User: The target is the toxin component of a Fic family toxin-antitoxin system from an unclassified Streptomyces.

Target sequence: MEPHIDVPWILEVAQAAGANDPAPDDYGVPVSAVARHRTELFEQPVYSGPYAKAAALVHTLGRCRWLERSNLAVAAATGVMYLEATGIAVKPTRDDAVALRDLLLDPTCTAAKIATLLRSWPTAS

Starting nanobody, numbered sequentially: QVQLVESGGALVQPGGSLRLSCAASGFTISNGFSRWYRQAPGKEREWVAGMYSAFGSTSYEDSVKGRFTISRDDARNTVYLQMNSLKPEDTAVYYCNVLTLRSYWGQGTQVTVSS

Computed backbone of the complex, before any changes:
């Protein structure tokens, strides 16, 4: 099932996951993240399936600074919460979380690499 | 039916301890953000503590750091707030909040710290 997410929800995630309620300074980024994850080309999803869609959200929110602080934490939280809403309850270890942070800081980071990493995370069943 | 139910609020003397509980039914708290807020009489509701268990992070408002501890029991689908070294200024209604795709609130539980 594909959940409906929007900018207000991403702002609530930022408030919850961000240290000391970080202020947004570029609302275009969450707008773009929402649009990107559901985008189609030739009437086909560019990001097919929950992991690819989560990765598109994480990539946009984590690579395009839009909060005064906590951009990486908010990106990660958004991706995990998106996956949970699709029925995928990921249970990343501390090492898994560090790997995502390191990938987001890597100049070669892509949405596809993030999706691969998210697929590797343990899940509760 | 989705709900959060807080419990454990009581009247205690300064320096005392309380543990608040927040039991969730109708949804799973494990990948959401669990937060505690409080509202003292005549004041706006303020954030107290938060945790996101997927990454093991916790955070606290400055005035409660070292005294309050947020925790979670996934088997019981319950969030806790352990409050130690209570002060009269901690007197408030304490609210549990869990953010998933939706924001869920409990009804609140009264904590009164008075001699």
């Amino acid at each position: 099932m594909e959940p409906h997410i929007d900018v207000p929800w991403i702002l609530e995630v930022a408030q919850a996951a961000g240290a000391n309620d970080p202020a947004p300074d570029d609302y275009g980024v969450p707008v773009s993240a929402v649009a990107r994850h559901r985008t189609e080309l030739f009437e086909q999803p560019v990001y097919s399936g929950p992991y690819a869609k989560a990765a598109a959200l994480v990539h946009t929110l984590g690579r395009c600074r839009w909060l005064e602080r906590s951009n990486l934490a908010v990106a990660a939280a958004t991706g995990v919460m998106y996956l949970e809403a699709t029925g995928i309850a990921v249970k990343p270890t501390r090492d898994d979380a560090v790997a995502l942070r390191d990938l987001l800081l890597d100049p070669t980071c892509t949405a596809a690499k993030i999706a691969t990493l998210l697929r590797s995370w343990p899940t509760a069943s | 039916q989705v709900q959060l139910v807080e419990s454990g609020g009581a009247l205690v003397q300064p320096g005392g301890s309380l543990r608040l509980s927040c039991a969730a039914s109708g949804f799973t708290i494990s990948n959401g953000f669990s937060r505690w807020y409080r509202q003292a009489p005549g004041k706006e509701r303020e954030w107290v503590a938060g945790m996101y268990s997927a990454f093991g992070s916790t955070s606290y408002e400055d005035s409660v750091k070292g005294r309050f501890t947020i925790s979670r029991d996934d088997a019981r689908n319950t969030v806790y707030l352990q409050m130690n070294s209570l002060k009269p200024e901690d007197t408030a209604v304490y609210y549990c909040n869990v953010l998933t795709l939706r924001s869920y609130w409990g009804q609140g539980t009264q904590v009164t710290v008075s001699s």

Model: All structures and effects on binding discussed here are predictions, with no measurements behind them.

User: The first variant makes two changes to the binder, F55→I in CDR2 and L101→K in CDR3. F55 lies against target A76, V80, P92, A97 and W121, and L101 against target W9 and A85. What happens?

Model: The pair is predicted to impair binding severely, and no reliable complex emerges. A smaller side chain at one nonpolar patch and a charge at another could each be costly, but their effects cannot be separated. The starting design remains the incumbent, the best so far.

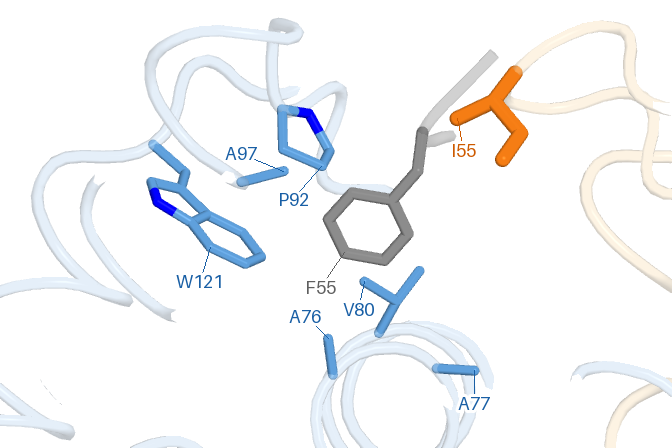
F55→I near target A76, V80, P92, A97 and W121, with the old side chain gray, the new one orange and target residues blue. Dashes in these pictures mark polar contacts in a single prediction; the text goes by what most predictions agree on, which may be fewer bonds.

User: What about F33→Y alone? This CDR1 ring sits among target A16, A17, A77 and M81.

Model: It is predicted to impair binding greatly and is dropped. The binder's placement becomes uncertain. The added hydroxyl may be awkward in these nonpolar surroundings, though that is a tentative reading.

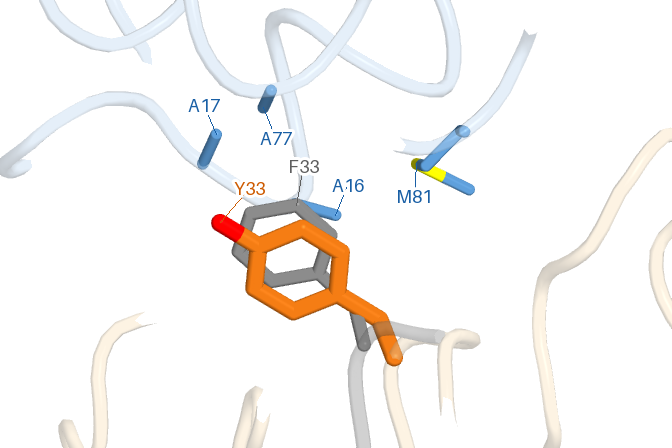
F33→Y beside target A16, A17, A77 and M81.

User: Next come Y52→V and L101→F. In CDR2, Y52 touches target A77, V80 and M81 and hydrogen-bonds to the A77 backbone. L101 meets target W9 and A85.

Model: Together they are predicted to impair binding sharply, so neither stays. There is no trustworthy model to inspect. Valine may be too short to replace the ring, or phenylalanine may fit poorly at 101.

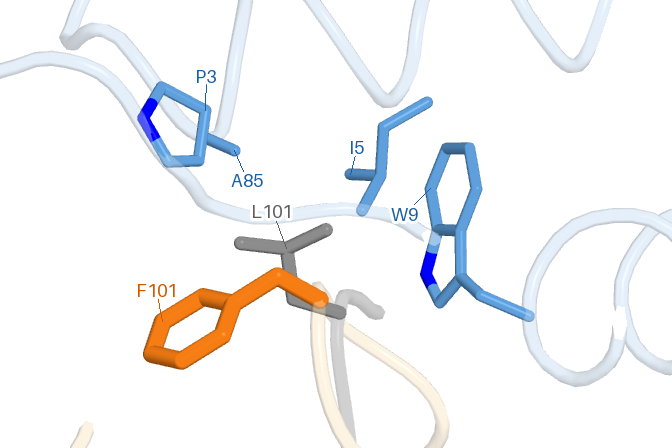
L101→F with target P3, I5, W9 and A85.

User: And Y52→F with G56→D? That removes the hydroxyl bonded to target A77, while G56 in CDR2 has no lasting target contact.

Model: This variant is predicted to improve binding greatly and becomes the incumbent. F52 still rests against target A77, V80 and M81, and the backbone of D56 hydrogen-bonds to target R94. Binder A54 also reaches target V80, and F55 forms a backbone-to-backbone hydrogen bond with target P92. CDR2 seems to settle more closely, with the hydroxyl dispensable, but neither change can claim the gain alone.

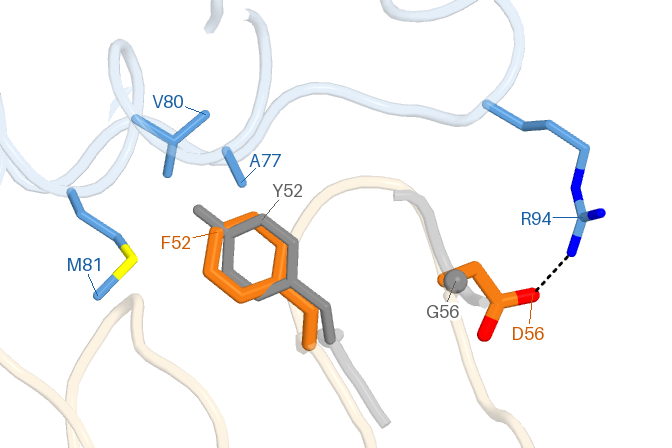
Y52→F and G56→D with target A77, V80, M81 and R94.

User: How do T100→W and L101→Y fare in CDR3? The T100 backbone hydrogen-bonds to target W9, and L101 touches W9 and A85.

Model: They are predicted to impair binding heavily, and the incumbent stands. W100 keeps the backbone bond. Y101 reaches target P3, H4, I5 and A85 and hydrogen-bonds to H4 and W9, but no longer nestles against W9. That lost packing may matter; otherwise these plentiful contacts do not explain the result.

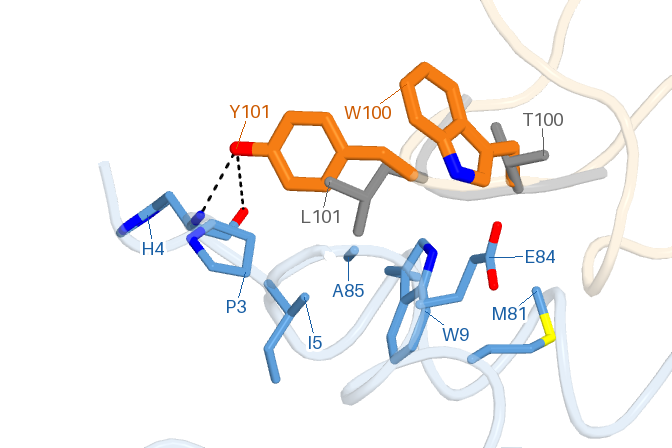
T100→W and L101→Y near target P3, H4, I5, W9 and A85.

User: Consider F52→I and D56→Y. F52 covers target A77, V80 and M81, and the D56 backbone bonds to target R94.

Model: The changes are predicted to impair binding substantially and are discarded. I52 only grazes target A77 and M81. Y56 lies along target T93 and R94 without the hydrogen bond, and F55 loses its backbone bond to target P92. Isoleucine probably underfills the space the ring occupied, although either change could unsettle the loop.

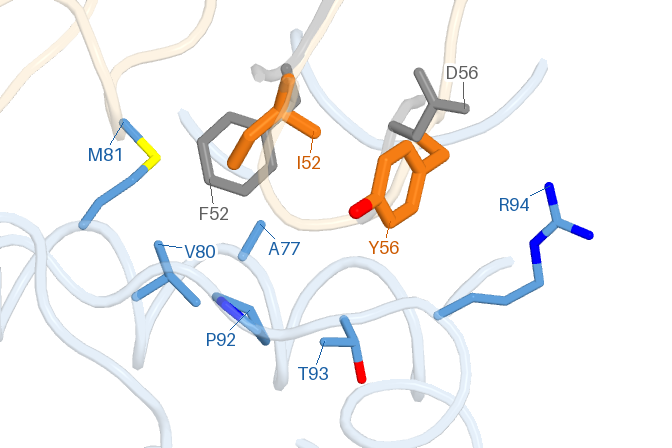
F52→I and D56→Y among target A77, V80, M81, P92, T93 and R94.

User: What of A54→I and L99→I? A54 in CDR2 contacts target V80 and P92, and L99 in CDR3 contacts target E12 and M81.

Model: These are predicted to impair binding by a wide margin, so both are left behind. Each isoleucine keeps its predecessor's partners, while binder L101 gains target P3 and S103 bonds to target E12. However, F55 loses target V80 and its backbone bond to P92. Extra bulk at 54 may displace its neighbor, though the change at 99 could contribute.

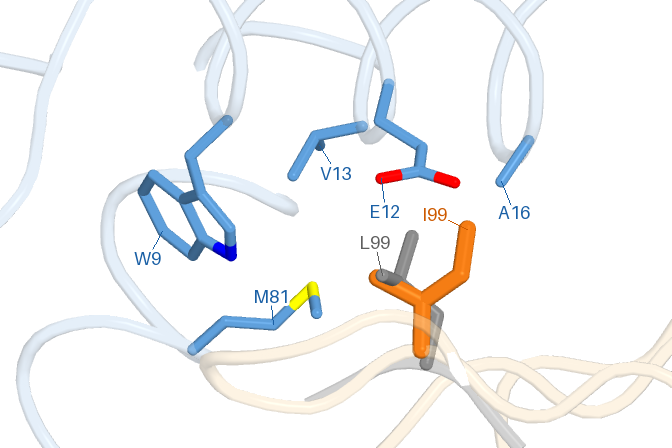
L99→I with target W9, E12, V13, A16 and M81.

User: Now T58→I and T100→Q. T58 in CDR2 has no consistent target contact, and T100 has its backbone bond to target W9.

Model: The pair is predicted to improve binding, making this the incumbent. I58 stays clear of the target and Q100 preserves the bond. Binder A54 actually loses target V80, and L99 loses target M81, so the contacts offer no explanation for the gain.

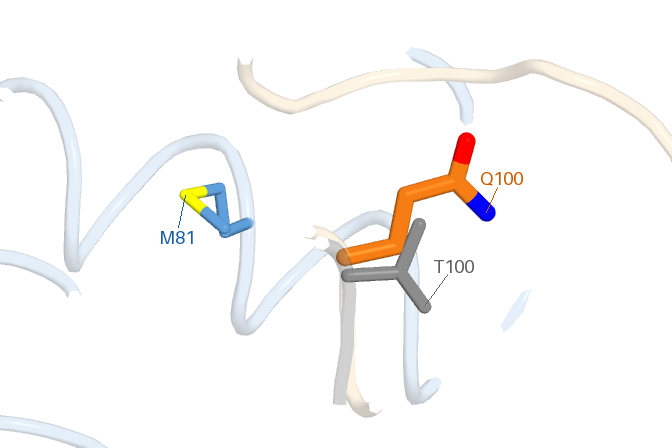
T100→Q near target M81.

User: What does F55→Y do? F55 contacts target A76, V80, P92, A97 and W121, with a backbone bond to P92.

Model: Predicted binding is about the same, and the incumbent keeps F55. Y55 touches target P92, R94 and A97, giving up the other contacts and the bond. The site seems to let a ring shift toward a more polar neighbor at little cost.

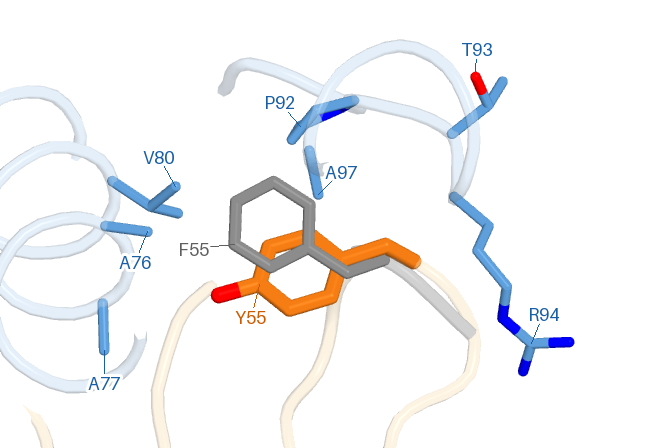
F55→Y beside target A76, V80, P92, R94 and A97.

User: Take L101→K with S103→R, both in CDR3. L101 now leans on target W9, and S103 just brushes target E12.

Model: This combination is predicted to impair binding markedly and is set aside. R103 forms a salt bridge with target E12, and A54 regains target V80, but K101 hardly reaches target W9 or A85. The salt bridge plausibly cannot repay the loss of nonpolar packing at 101.

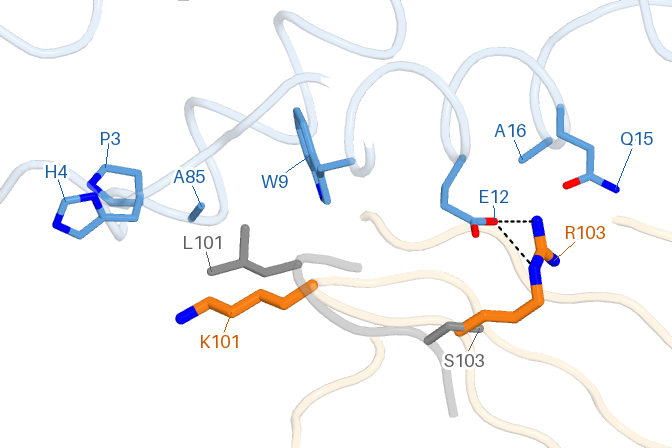
L101→K and S103→R with target W9, E12 and A85.

User: And A54→F with Q100→W? A54 touches target P92, and the Q100 backbone bonds to target W9.

Model: They are predicted to impair binding severely, leaving the incumbent in place. The models settle on no dependable arrangement. Crowding at 54 would agree with the isoleucine variant, but tryptophan at 100 has also appeared in a losing pair, so either could be responsible.

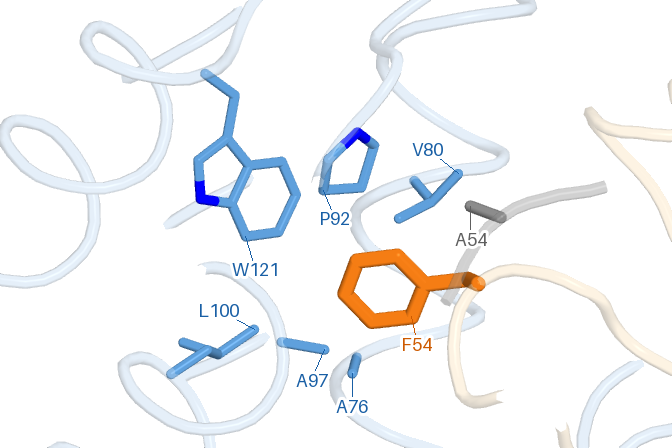
A54→F near target A76, V80, P92, A97 and W121.

User: How about N31→T and F55→L? N31 in CDR1 touches target V80 and E84 and hydrogen-bonds to E84 and the V90 backbone. F55 occupies its patch between target A76, V80, P92, A97 and W121.

Model: Binding is predicted to be essentially unchanged, and the variant is not adopted. T31 retains only target E84, and L55 only target P92. Binder S30 and A54 lose contacts too, while the G32 backbone bonds to target E84 and L99 regains target M81. Those gains may compensate, and the ring at 55 appears not to be indispensable.

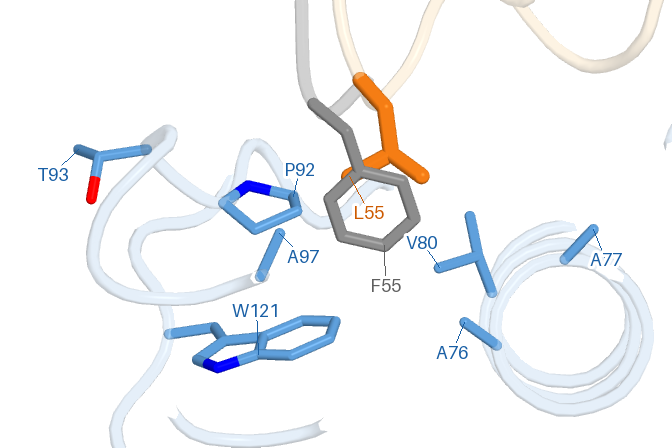
F55→L with target A76, V80, P92, A97 and W121.

User: Next, F33→L and L101→F. F33 sits against target A16, A17, A77 and M81, and L101 against target W9.

Model: These are predicted to impair binding greatly and go no further. The binding arrangement is too uncertain to read. Leucine may underfill the site at 33, but phenylalanine at 101 is an equally possible cause.

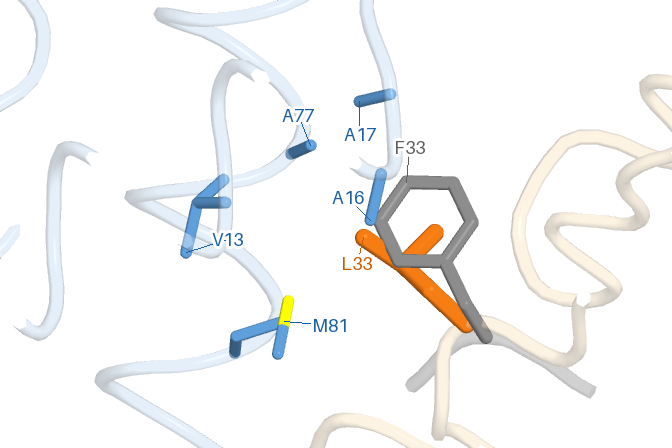
F33→L among target V13, A16, A17, A77 and M81.

User: What about F52→E and D56→W? F52 lies on target A77, V80 and M81, while D56 now only skims target R94.

Model: The variant is predicted to impair binding drastically, so the incumbent holds. E52 makes no stable contact, W56 lightly brushes target P92, T93 and R94, and the backbone bond from F55 to target P92 disappears. A carboxylate is probably a poor match for the nonpolar surface that F52 covers, though tryptophan may share the blame.

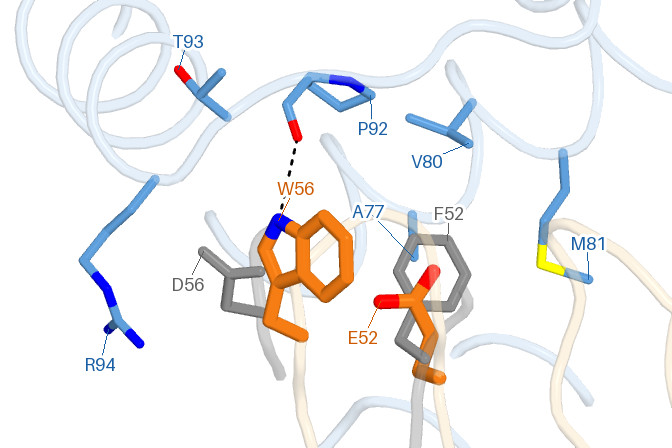
F52→E and D56→W near target A77, V80, M81, P92, T93 and R94.

User: And S30→D alone? In the incumbent, this CDR1 serine touches target E84 and hydrogen-bonds to it.

Model: It is predicted to improve binding and is carried into the new incumbent. D30 itself makes only glancing contact with target E84 and K91. Around it, binder S53 and the G32 backbone now bond to target E84, and A54 regains target V80, while N31 loses its hydrogen bonds and its V80 contact. The benefit probably comes from this rearrangement, perhaps helped by the positive charge of K91.

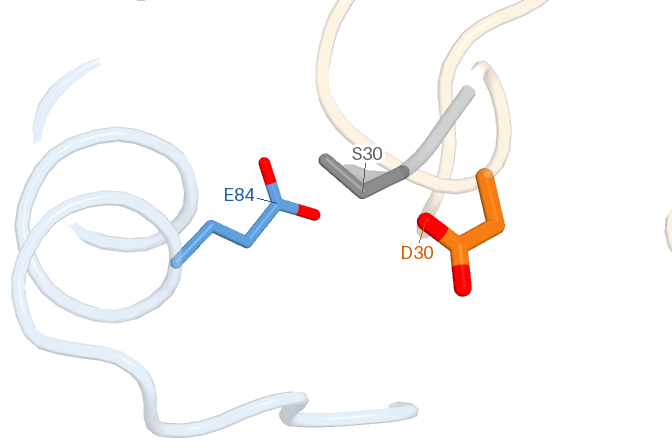
S30→D beside target E84.

User: What does F33→Y do on this incumbent? F33 still meets target A16, A17, A77 and M81.

Model: Here it is predicted to leave binding about level, and F33 is retained. Y33 keeps target A16, A17 and M81 but loses A77. The same change was very costly in the starting design, so the hydroxyl's effect evidently depends on the rest of the binder. The intervening changes may help the interface accommodate it.

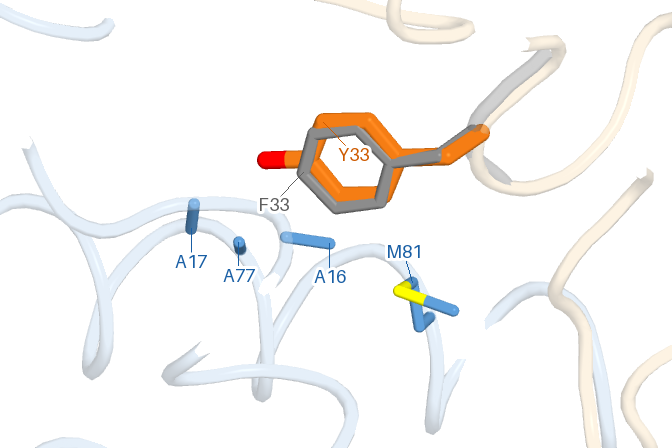
F33→Y with target A16, A17, A77 and M81.

User: How does L101→D fare? The leucine now contacts target P3, W9 and A85.

Model: On its own, it is predicted to impair binding strongly and is rejected. D101 scarcely meets target W9 and A85. Farther away, binder G32 and S53 lose their bonds to target E84, although N31 regains one. F55 loses its bond to target P92, and D30 sits close to the like-charged target E84. A short, charged side chain likely cannot hold this nonpolar patch, letting the whole binder shift.

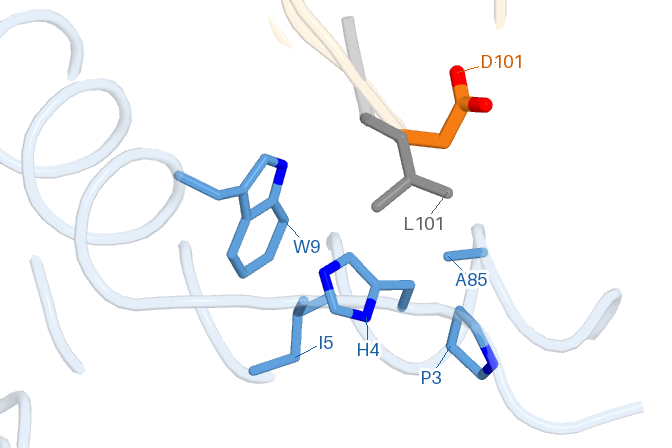
L101→D near target P3, H4, I5, W9 and A85.

User: And F33→I with F55→L? F33 contacts target A16, A17, A77 and M81, and F55 contacts target A76, V80, P92, A97 and W121.

Model: Replacing both rings is predicted to impair binding considerably, so the incumbent stays. I33 loses target A77, and L55 touches only target A76 and A77. Binder G32 and S53 again release target E84, with D30 close to that charge, while N31 recovers target V80 and V90. Leucine at 55 was tolerated alongside N31→T, which casts suspicion on position 33 without isolating it.

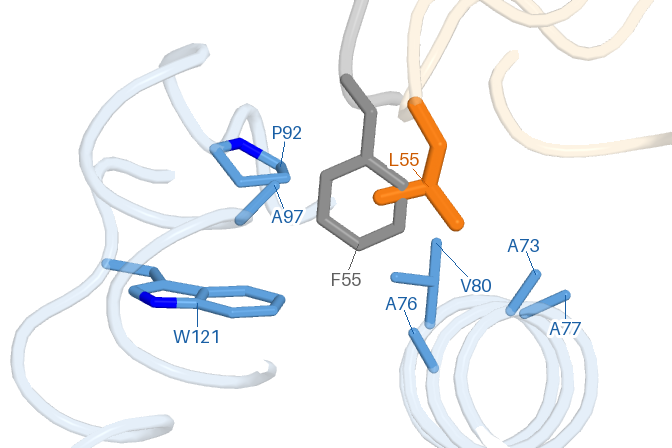
F55→L with target A76, A77, V80, P92, A97 and W121.

User: Which design is best overall?

Model: The one carrying S30→D, Y52→F, G56→D, T58→I and T100→Q. It is predicted to improve binding greatly over the start, and its interface is modelled with confidence.

Final sequence: QVQLVESGGALVQPGGSLRLSCAASGFTIDNGFSRWYRQAPGKEREWVAGMFSAFDSISYEDSVKGRFTISRDDARNTVYLQMNSLKPEDTAVYYCNVLQLRSYWGQGTQVTVSS

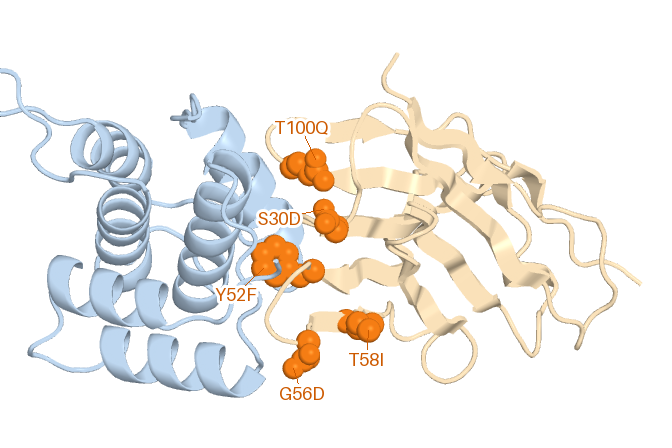
The whole final complex, with the target pale blue, the binder pale orange and side chains that differ from the start as orange spheres.

User: What does this target want from a binder?

Model: The predictions favor nonpolar side chains fitted to its helical surface. That means phenylalanine at binder 33 against target A16, A17, A77 and M81, phenylalanine at 52 against target A77, V80 and M81, and leucine at 101 against target P3, W9 and A85. F55 covers the patch around target P92 and W121 but is more forgiving. Small A54 and L99 are best kept, though neither was changed alone.

Around this core, the models favor hydrogen bonds from binder G32 and S53 to target E84, and from the backbone at 55, 56 and 100 to target P92, R94 and W9. Aspartate at 30 helps, apparently indirectly, while D56, I58 and Q100 are supported only as members of pairs.

The clearest thing to avoid is a charge at 101, particularly aspartate. Paired changes also argue against rings at 101, tryptophan at 100, bulk at 54 and non-aromatic residues at 33 or 52. Tyrosine at 33 is at best neutral. A new salt bridge or extra peripheral contacts did not rescue predicted binding when the nonpolar core was disturbed.